# Changing an antibody Fv against an Activator of Hsp90 ATPase homolog

The target was the Activator of Hsp90 ATPase homologue 1/2-like C-terminal domain-containing protein.

Target sequence: MGHNIYFDLYINASKQQVFDAFCLPEHLNSWWTLKSSGQPELGATYNLNFTDTYNWFAKVSDIKPNEHFYLKMVNSDNDWMSTTFGITLEEDNNRTLVKFSHINWLENNHHYRFSAFCWSQLLQGLKNYIEKDIIIPFEKRN

Starting Fv, with heavy (HC) and light (LC) chains each numbered sequentially: VH: EVQLVESGGGLVQPGGSLRLSCAASGFDLIYGRIHWVRKAPGKGLEWVARILEYNGFTRYADSVKGRFTISADTSKNTAYLQMNSLRAEDTAVYYCSRYRIEDDIARDYWGQGTLVTVSS VL: DIQMTQSPSSLSASVGDRVTITCRASQDVGIQLAWYQEKPGKAPKLLIYSADTLVSGVPSRFSGSRSGTDFTLTISSLQPEDFATYYCQQRNLYSWTFGQGTKVEIK

Predicted starting complex, target first:
Amino acid sequence: MGHNIYFDLYINASKQQVFDAFCLPEHLNSWWTLKSSGQPELGATYNLNFTDTYNWFAKVSDIKPNEHFYLKMVNSDNDWMSTTFGITLEEDNNRTLVKFSHINWLENNHHYRFSAFCWSQLLQGLKNYIEKDIIIPFEKRN
Amino acid sequence: EVQLVESGGGLVQPGGSLRLSCAASGFDLIYGRIHWVRKAPGKGLEWVARILEYNGFTRYADSVKGRFTISADTSKNTAYLQMNSLRAEDTAVYYCSRYRIEDDIARDYWGQGTLVTVSS
Amino acid sequence: DIQMTQSPSSLSASVGDRVTITCRASQDVGIQLAWYQEKPGKAPKLLIYSADTLVSGVPSRFSGSRSGTDFTLTISSLQPEDFATYYCQQRNLYSWTFGQGTKVEIK
């Protein structure tokens, strides 16, 4: 049985804003990555860039604009290679419920547990970025 | 201390061009957003444009899209607003502004403004 | 661009009055709304951000609230220094838009 990471969070913004902030490179580079590229279209390839020499590649495996967006890893650290991550969005009482998942980890190892902790911090950063326009420079992100 | 100083305003004919500057000090422009906001005589505040220098992305108000270009030079810590195809309704005091939340403290900075007059 | 419909356009009030200014957004802006105070010859001053969060140093007589796309600035007991024009401003990821402004005059 594979191992999965799940987080639910509320963001006080429209589904469109949350969707765009999660998947458009302009926004990805404001809360997570350094110089990522990609298009939010089924089968399109994302370069998730973290340094000049550290890049991960993923394909859009499932997308419905403003509703859900998922990336399946194609080239990454070994532990991520089997995995898919993304969001499903639901409107909930003047806010967006973000259902984050990062699924199909082969092992519940240190990297899996560390990634879960990092996701919790990154998703808080996403919320702060959308709601409050807070941008932490890449070199100062945890 | 954070300061923003606008310059480059003046009198210009309709259809003309003008370039405004916003010199920043007390912070590194690469880590912030700069906005241009204008106030026309007898009218309210109107947002014009922004640049997120960190990744170079820009946004514009519909009223100026295609005519105005916001840019920045991080080596001079200065943002610019290039205004082309100017119209009488572009007459205003133009402010640059920076908003930032640090450690849950909102910091909102504005320049003194520079007057642009578009008239024959 | 999102339209911010602010009302009233002007009002006159006495010191000590409760003043209420409203803004309606043409679309959902979440809590991404600010209130500014503008006085003649001065740059605008931020009073409230994130719809209801008071900026440090701003008097507690100012407060903000949200109901859906409707936003309210309240001055609980108007003071002479509160003569100014007030603006709401939405701050979504795509654009920033000011309301038309409300001029508050002290009788």

Every structure and binding effect described here was computed, not measured in an experiment.

## 1. LC position 50

Introduced into CDR-L2, LC Ser50Asn was a predicted setback for binding. The serine had only grazed target Glu131 and Lys132, and the asparagine made no lasting contact. Elsewhere, HC Asp104 gained a salt bridge to target Lys132, while LC Ile31 and Tyr94 lost hydrogen bonds to the target backbone. The cost may have been indirect, and the starting design remained the template.

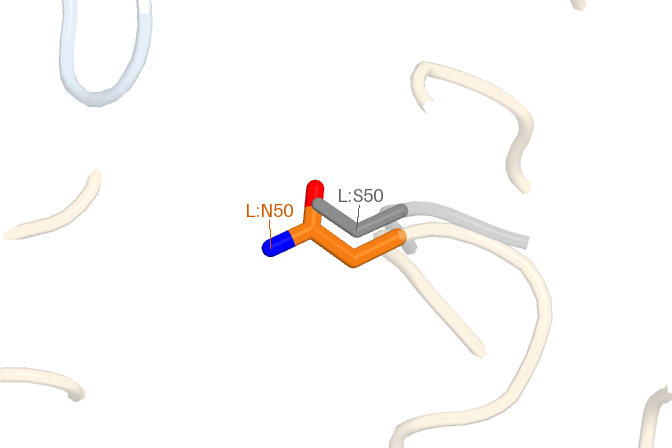
LC Ser50Asn, with the old binder laid onto the new pose and no target residue near enough to draw; close-ups show old side chains in gray, new ones in orange and target residues in blue. Throughout, dashed lines are the polar contacts of just the one model drawn; only those that persist from model to model count as bonds in the text.

## 2. HC position 33

Judged against the template, HC Arg33His conferred improved predicted binding. In CDR-H1, the histidine still packed against target Asp133 but gave up the arginine's salt bridge. HC Tyr54 gained packing on target Ile135, and HC Phe57 on target His27. Perhaps the shorter side chain let these neighbors settle closer. This variant became the template.

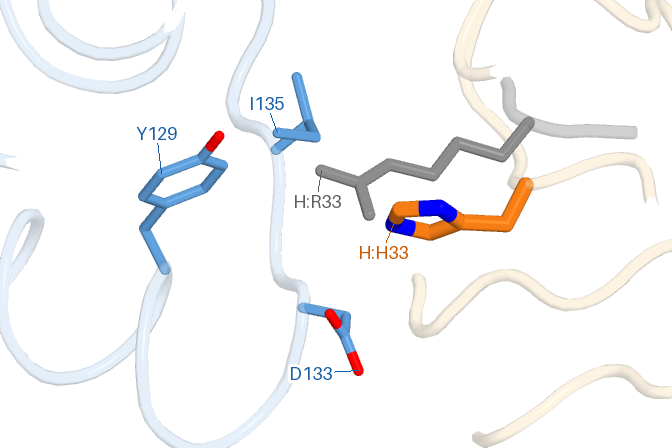
HC Arg33His with target Tyr129, Asp133 and Ile135.

## 3. HC position 31 and LC positions 93 and 94

The variant with HC Tyr31Asp, LC Leu93Ile and LC Tyr94Asn was expected to bind on par with the template. HC Asp31 lost the tyrosine's packing on target Pro137. In CDR-L3, Ile93 traded contact with target Gln17 for Ala21 while retaining His27. LC Asn94 let go of target Gln16 and Gln17 but hydrogen-bonded to Asp20 and His27.

The pose shifted, and HC Arg50 formed a salt bridge with target Glu26. Gains and losses may have canceled, and none of the changes was kept.

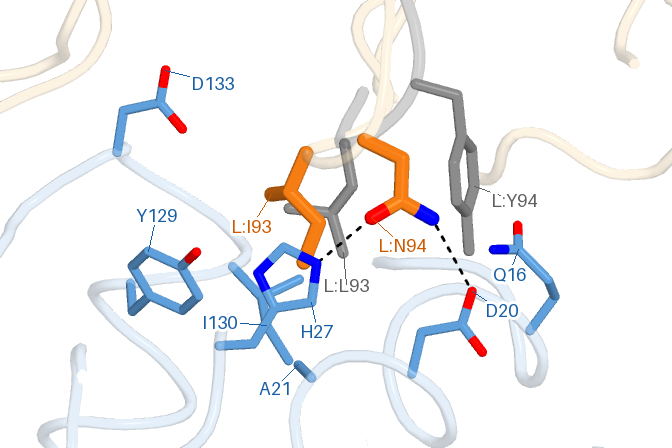
LC Leu93Ile and Tyr94Asn with target Gln16, Asp20, Ala21, His27, Tyr129, Ile130 and Asp133.

## 4. HC position 100 and LC positions 93 and 94

The mutant combining HC Arg100Trp with LC Leu93Ile and Tyr94Asn was predicted to bind more avidly than the template. In CDR-H3, Trp100 packed on target Asp133, where the arginine had made no stable contact. LC Ile93 lay against target Ala21, His27, Tyr129 and Ile130, a surface suited to a branched hydrophobic side chain, and LC Asn94 again bonded to Asp20 and His27. HC Arg50 and Arg98 gained salt bridges to target Glu26 and Asp133, respectively.

Variant 3 shared the LC pair, so the difference suggested a benefit from adding HC Trp100, keeping HC Tyr31, or both. All three changes entered the template.

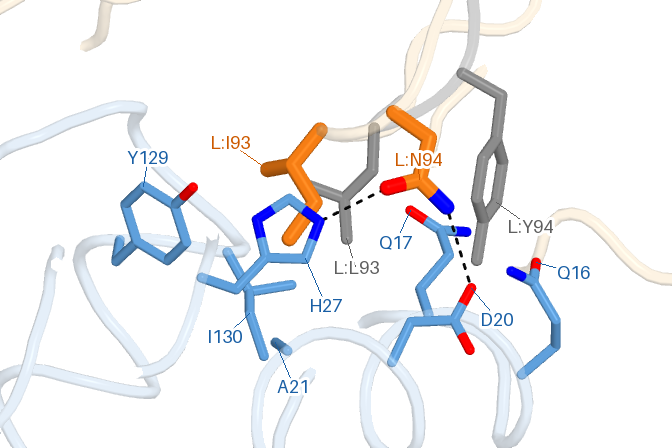
LC Leu93Ile and Tyr94Asn with target Gln16, Gln17, Asp20, Ala21, His27, Tyr129 and Ile130.

## 5. HC position 33

For the reversion HC His33Arg, the predicted binding verdict was steady. Arginine kept the packing on target Tyr129 and Asp133 and replaced a hydrogen bond to Asp133 with a salt bridge, while HC Arg98 lost its own bridge to that aspartate. One cation apparently stood in for another. The advantage of histidine in variant 2 thus seemed to depend on its surroundings. The template kept His33.

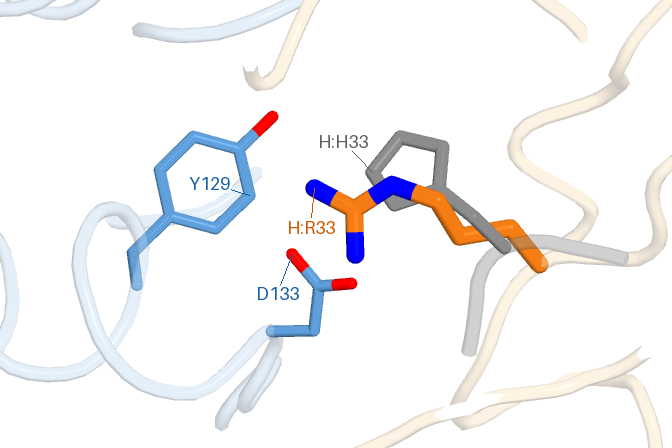
HC His33Arg with target Tyr129 and Asp133.

## 6. HC positions 52, 98 and 101 and LC position 93

Introduced together, HC Leu52Phe, Arg98Gln and Ile101Leu and LC Ile93Thr were a major setback for predicted binding. No reliable pose emerged, so only the old contacts could be read. HC Leu52 had packed on target Ile135, HC Arg98 had paired with Asp133, and HC Ile101 had rested on Lys132. Removing the charge at HC 98 or making LC 93 more polar could have hurt, but no single cause was isolated. The template stayed.

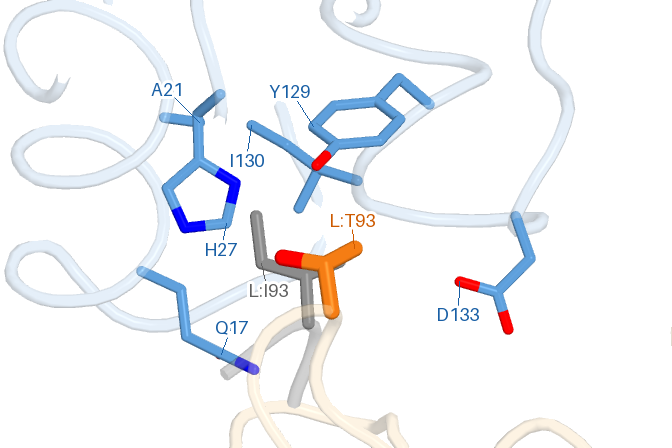
LC Ile93Thr with target Gln17, Ala21, His27, Tyr129, Ile130 and Asp133.

## 7. HC position 50 and LC positions 92 and 93

Against the template, HC Arg50Ile with LC Asn92Val and Ile93Val conferred sharply diminished predicted binding. The complex again could not be modeled with confidence. Isoleucine could not reproduce the HC Arg50 salt bridge to target Glu26. LC Asn92 had packed on target Gln17, and the smaller LC Val93 might have underfilled the site around target Ala21. Any of these could have contributed, and all were dropped.

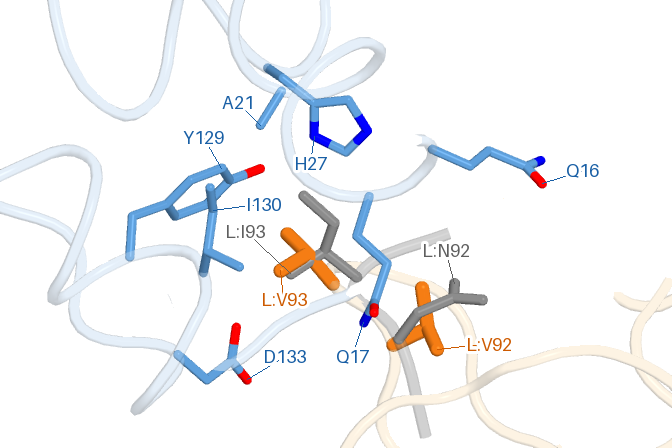
LC Ile93Val and Asn92Val with target Gln16, Gln17, Ala21, His27, Tyr129, Ile130 and Asp133.

## 8. HC positions 50, 57, 98 and 100

The variant carrying HC Arg50His, Phe57Thr, Arg98Asn and Trp100Asp was expected to show far weaker binding than the template. HC His50 lost the salt bridge to target Glu26, and HC Thr57 only brushed the residue that the phenyl ring had covered. HC Asn98 and Asp100 no longer held target Asp133. Removing positive charge and aromatic surface around these acidic residues was a plausible cause. The template was unchanged.

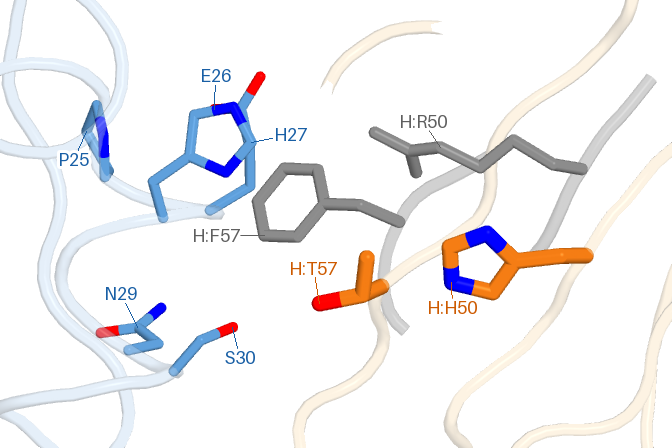
HC Phe57Thr and Arg50His with target Pro25, Glu26, His27, Asn29 and Ser30.

## 9. HC positions 50, 59 and 99 and LC position 91

The mutant with HC Arg50Lys, Arg59Lys and Tyr99Asp and LC Arg91Leu was predicted to bind much less avidly than the template. Neither lysine maintained the arginines' pairing with target Glu26, which suggested that reach and the guanidinium group mattered beyond charge alone.

HC 99 and LC 91 had only marginal contacts before and after. However, HC Arg98 lost its salt bridge and HC Trp100 its packing at target Asp133, so the lysines could not take all the blame. The variant was discarded.

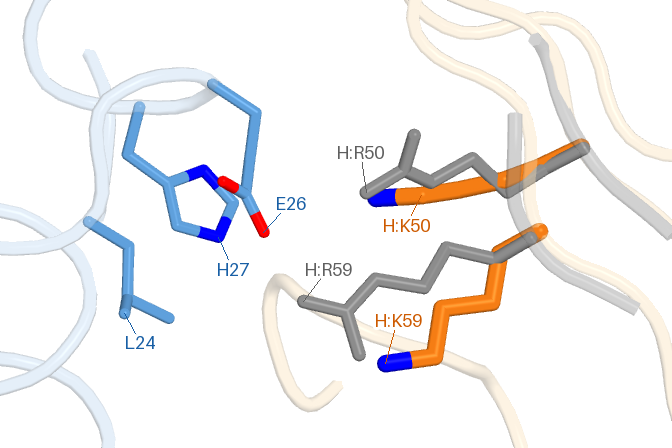
HC Arg59Lys and Arg50Lys with target Leu24, Glu26 and His27.

## 10. HC position 52

For HC Leu52Ile in CDR-H2, the computed binding verdict was improved. Leucine had packed on target Ile135, whereas isoleucine packed on Glu26, and HC Phe57 gained contact with target Pro25. The beta-branched side chain may have fitted the loop more snugly around Glu26, outweighing hydrogen bonds lost from HC His33 and LC Val29. This variant became the template.

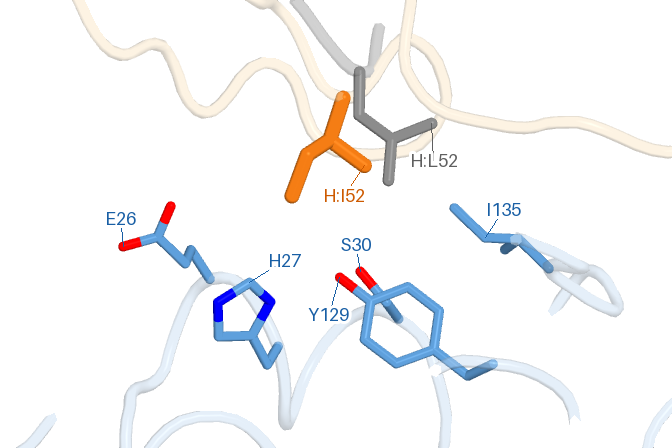
HC Leu52Ile with target Glu26, His27, Ser30, Tyr129 and Ile135.

## 11. LC position 32

Introduced into CDR-L1, LC Gln32Lys was a neutral change for predicted binding. Glutamine had hydrogen-bonded to the backbone of target Asn12. Lysine instead reached the Ile130 backbone and formed a salt bridge with Asp133. With HC Arg98 already nearby, another cation may have added little. The template retained Gln32.

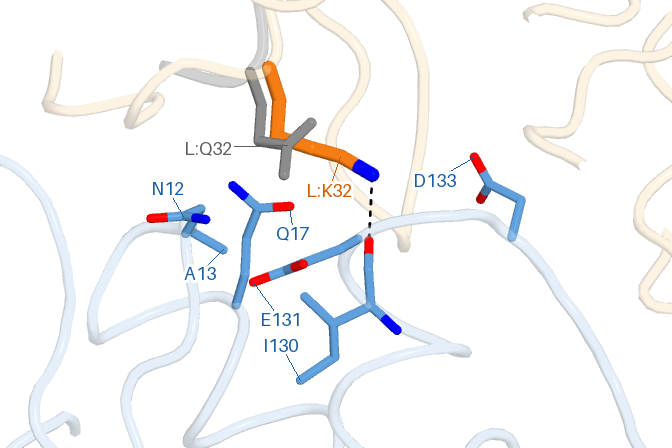
LC Gln32Lys with target Asn12, Ala13, Gln17, Ile130, Glu131 and Asp133.

## 12. HC position 59

Relative to the template, HC Arg59Pro conferred greatly diminished predicted binding. The CDR-H2 salt bridge to target Glu26 vanished, and proline offered no replacement. HC Arg50 also left Glu26 for Asp133, and HC Ile52 moved to target Ile135. This single change suggested that Arg59 anchored the grip on Glu26, although proline may also have strained the backbone. Arg59 was kept.

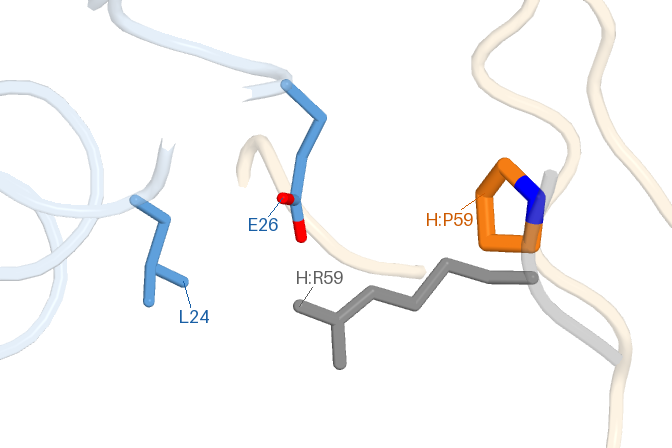
HC Arg59Pro with target Leu24 and Glu26.

## 13. HC positions 30, 33 and 54 and LC position 30

The variant with HC Ile30Tyr, His33Lys and Tyr54Ile and LC Gly30Ser was expected to show stronger binding than the template. HC Lys33 preserved the contacts with target Tyr129 and added a salt bridge to Asp133. LC Ser30 hydrogen-bonded to target Ala13 and Asn94, where glycine had merely skimmed Ser14.

HC Ile54 kept target Ile135 but gave up Pro137 and Phe138, while HC Tyr31 spread onto Ile135 and Ile136. HC Tyr30 made no persistent contact. The new polar bonds and repacking probably helped, though credit could not be divided. All four changes joined the template.

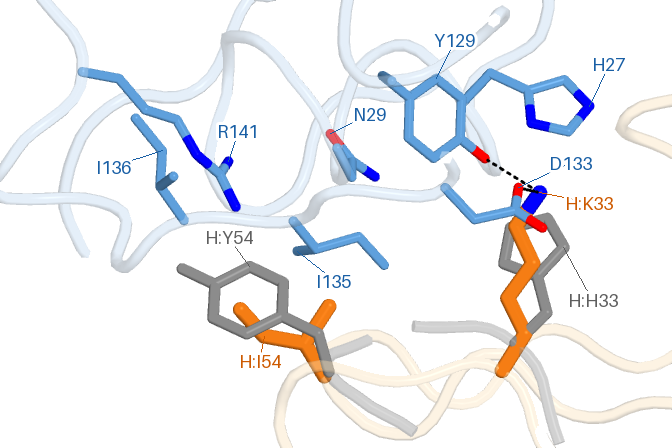
HC Tyr54Ile and His33Lys with target His27, Asn29, Tyr129, Asp133, Ile135, Ile136 and Arg141.

## 14. HC position 31

The HC Tyr31His mutant was predicted to bind about as well as the template. Tyrosine had covered target Ile135, Ile136 and Pro137, whereas histidine only grazed Ile135, and HC Lys33 lost its hydrogen bond to target Tyr129. The contacts did not explain why these losses cost so little. Tyr31 stayed.

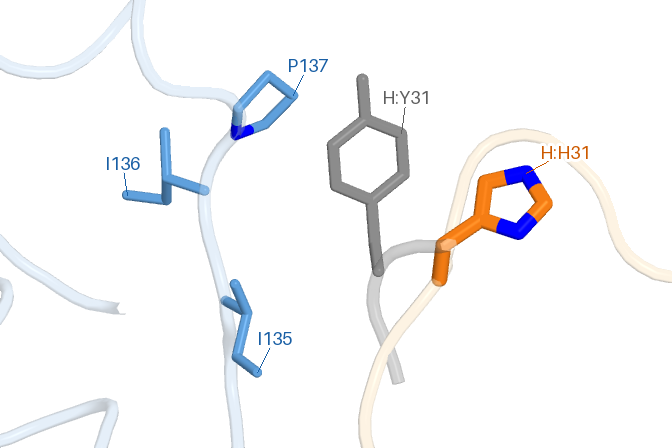
HC Tyr31His with target Ile135, Ile136 and Pro137.

## What the predictions favored

Variant 13 was the best design, with a confidently modeled interface and far better predicted binding than the start. It carried HC Ile30Tyr, Arg33Lys, Leu52Ile, Tyr54Ile and Arg100Trp, and LC Gly30Ser, Leu93Ile and Tyr94Asn.

Final sequence: VH: EVQLVESGGGLVQPGGSLRLSCAASGFDLYYGKIHWVRKAPGKGLEWVARIIEINGFTRYADSVKGRFTISADTSKNTAYLQMNSLRAEDTAVYYCSRYWIEDDIARDYWGQGTLVTVSS VL: DIQMTQSPSSLSASVGDRVTITCRASQDVSIQLAWYQEKPGKAPKLLIYSADTLVSGVPSRFSGSRSGTDFTLTISSLQPEDFATYYCQQRNINSWTFGQGTKVEIK

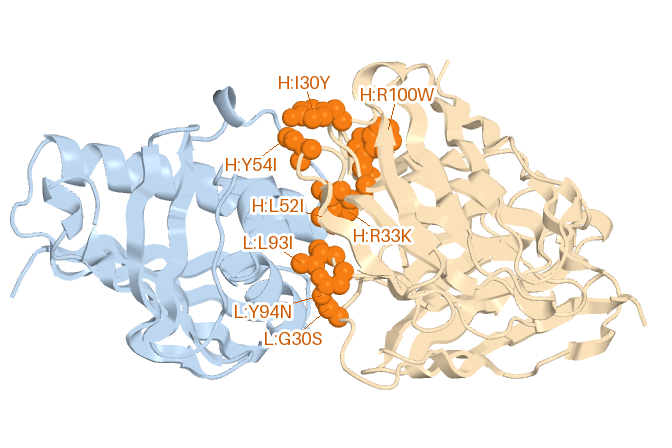
The whole final complex, with the target in pale blue, the binder in pale orange and side chains that differ from the start as orange spheres.

The predictions favored a binder that engaged target Glu26 and Asp133. Glu26 was best served by arginines at HC 50 and 59, with Ile52 and Phe57 alongside. Asp133 suited a cation or hydrogen-bonding side chain at HC 33, with HC Trp100 packed against it, while an extra cation at LC 32 brought no gain.

On the light chain, the favored designs placed Ile93 against target Ala21, His27 and Ile130, and small polar residues at 94 and 30 to bond with target Asp20 and His27, and with Ala13 and Asn94, respectively. HC Ile54 and Tyr31 covered the hydrophobic target loop from Ile135 to Pro137, though position 31 tolerated histidine.

The changes to avoid were proline at HC 59 and asparagine at LC 50. Replacing HC Arg50 or Arg98, putting aspartate into CDR-H3, or shrinking LC Ile93 also looked risky, although each was tested only in combination.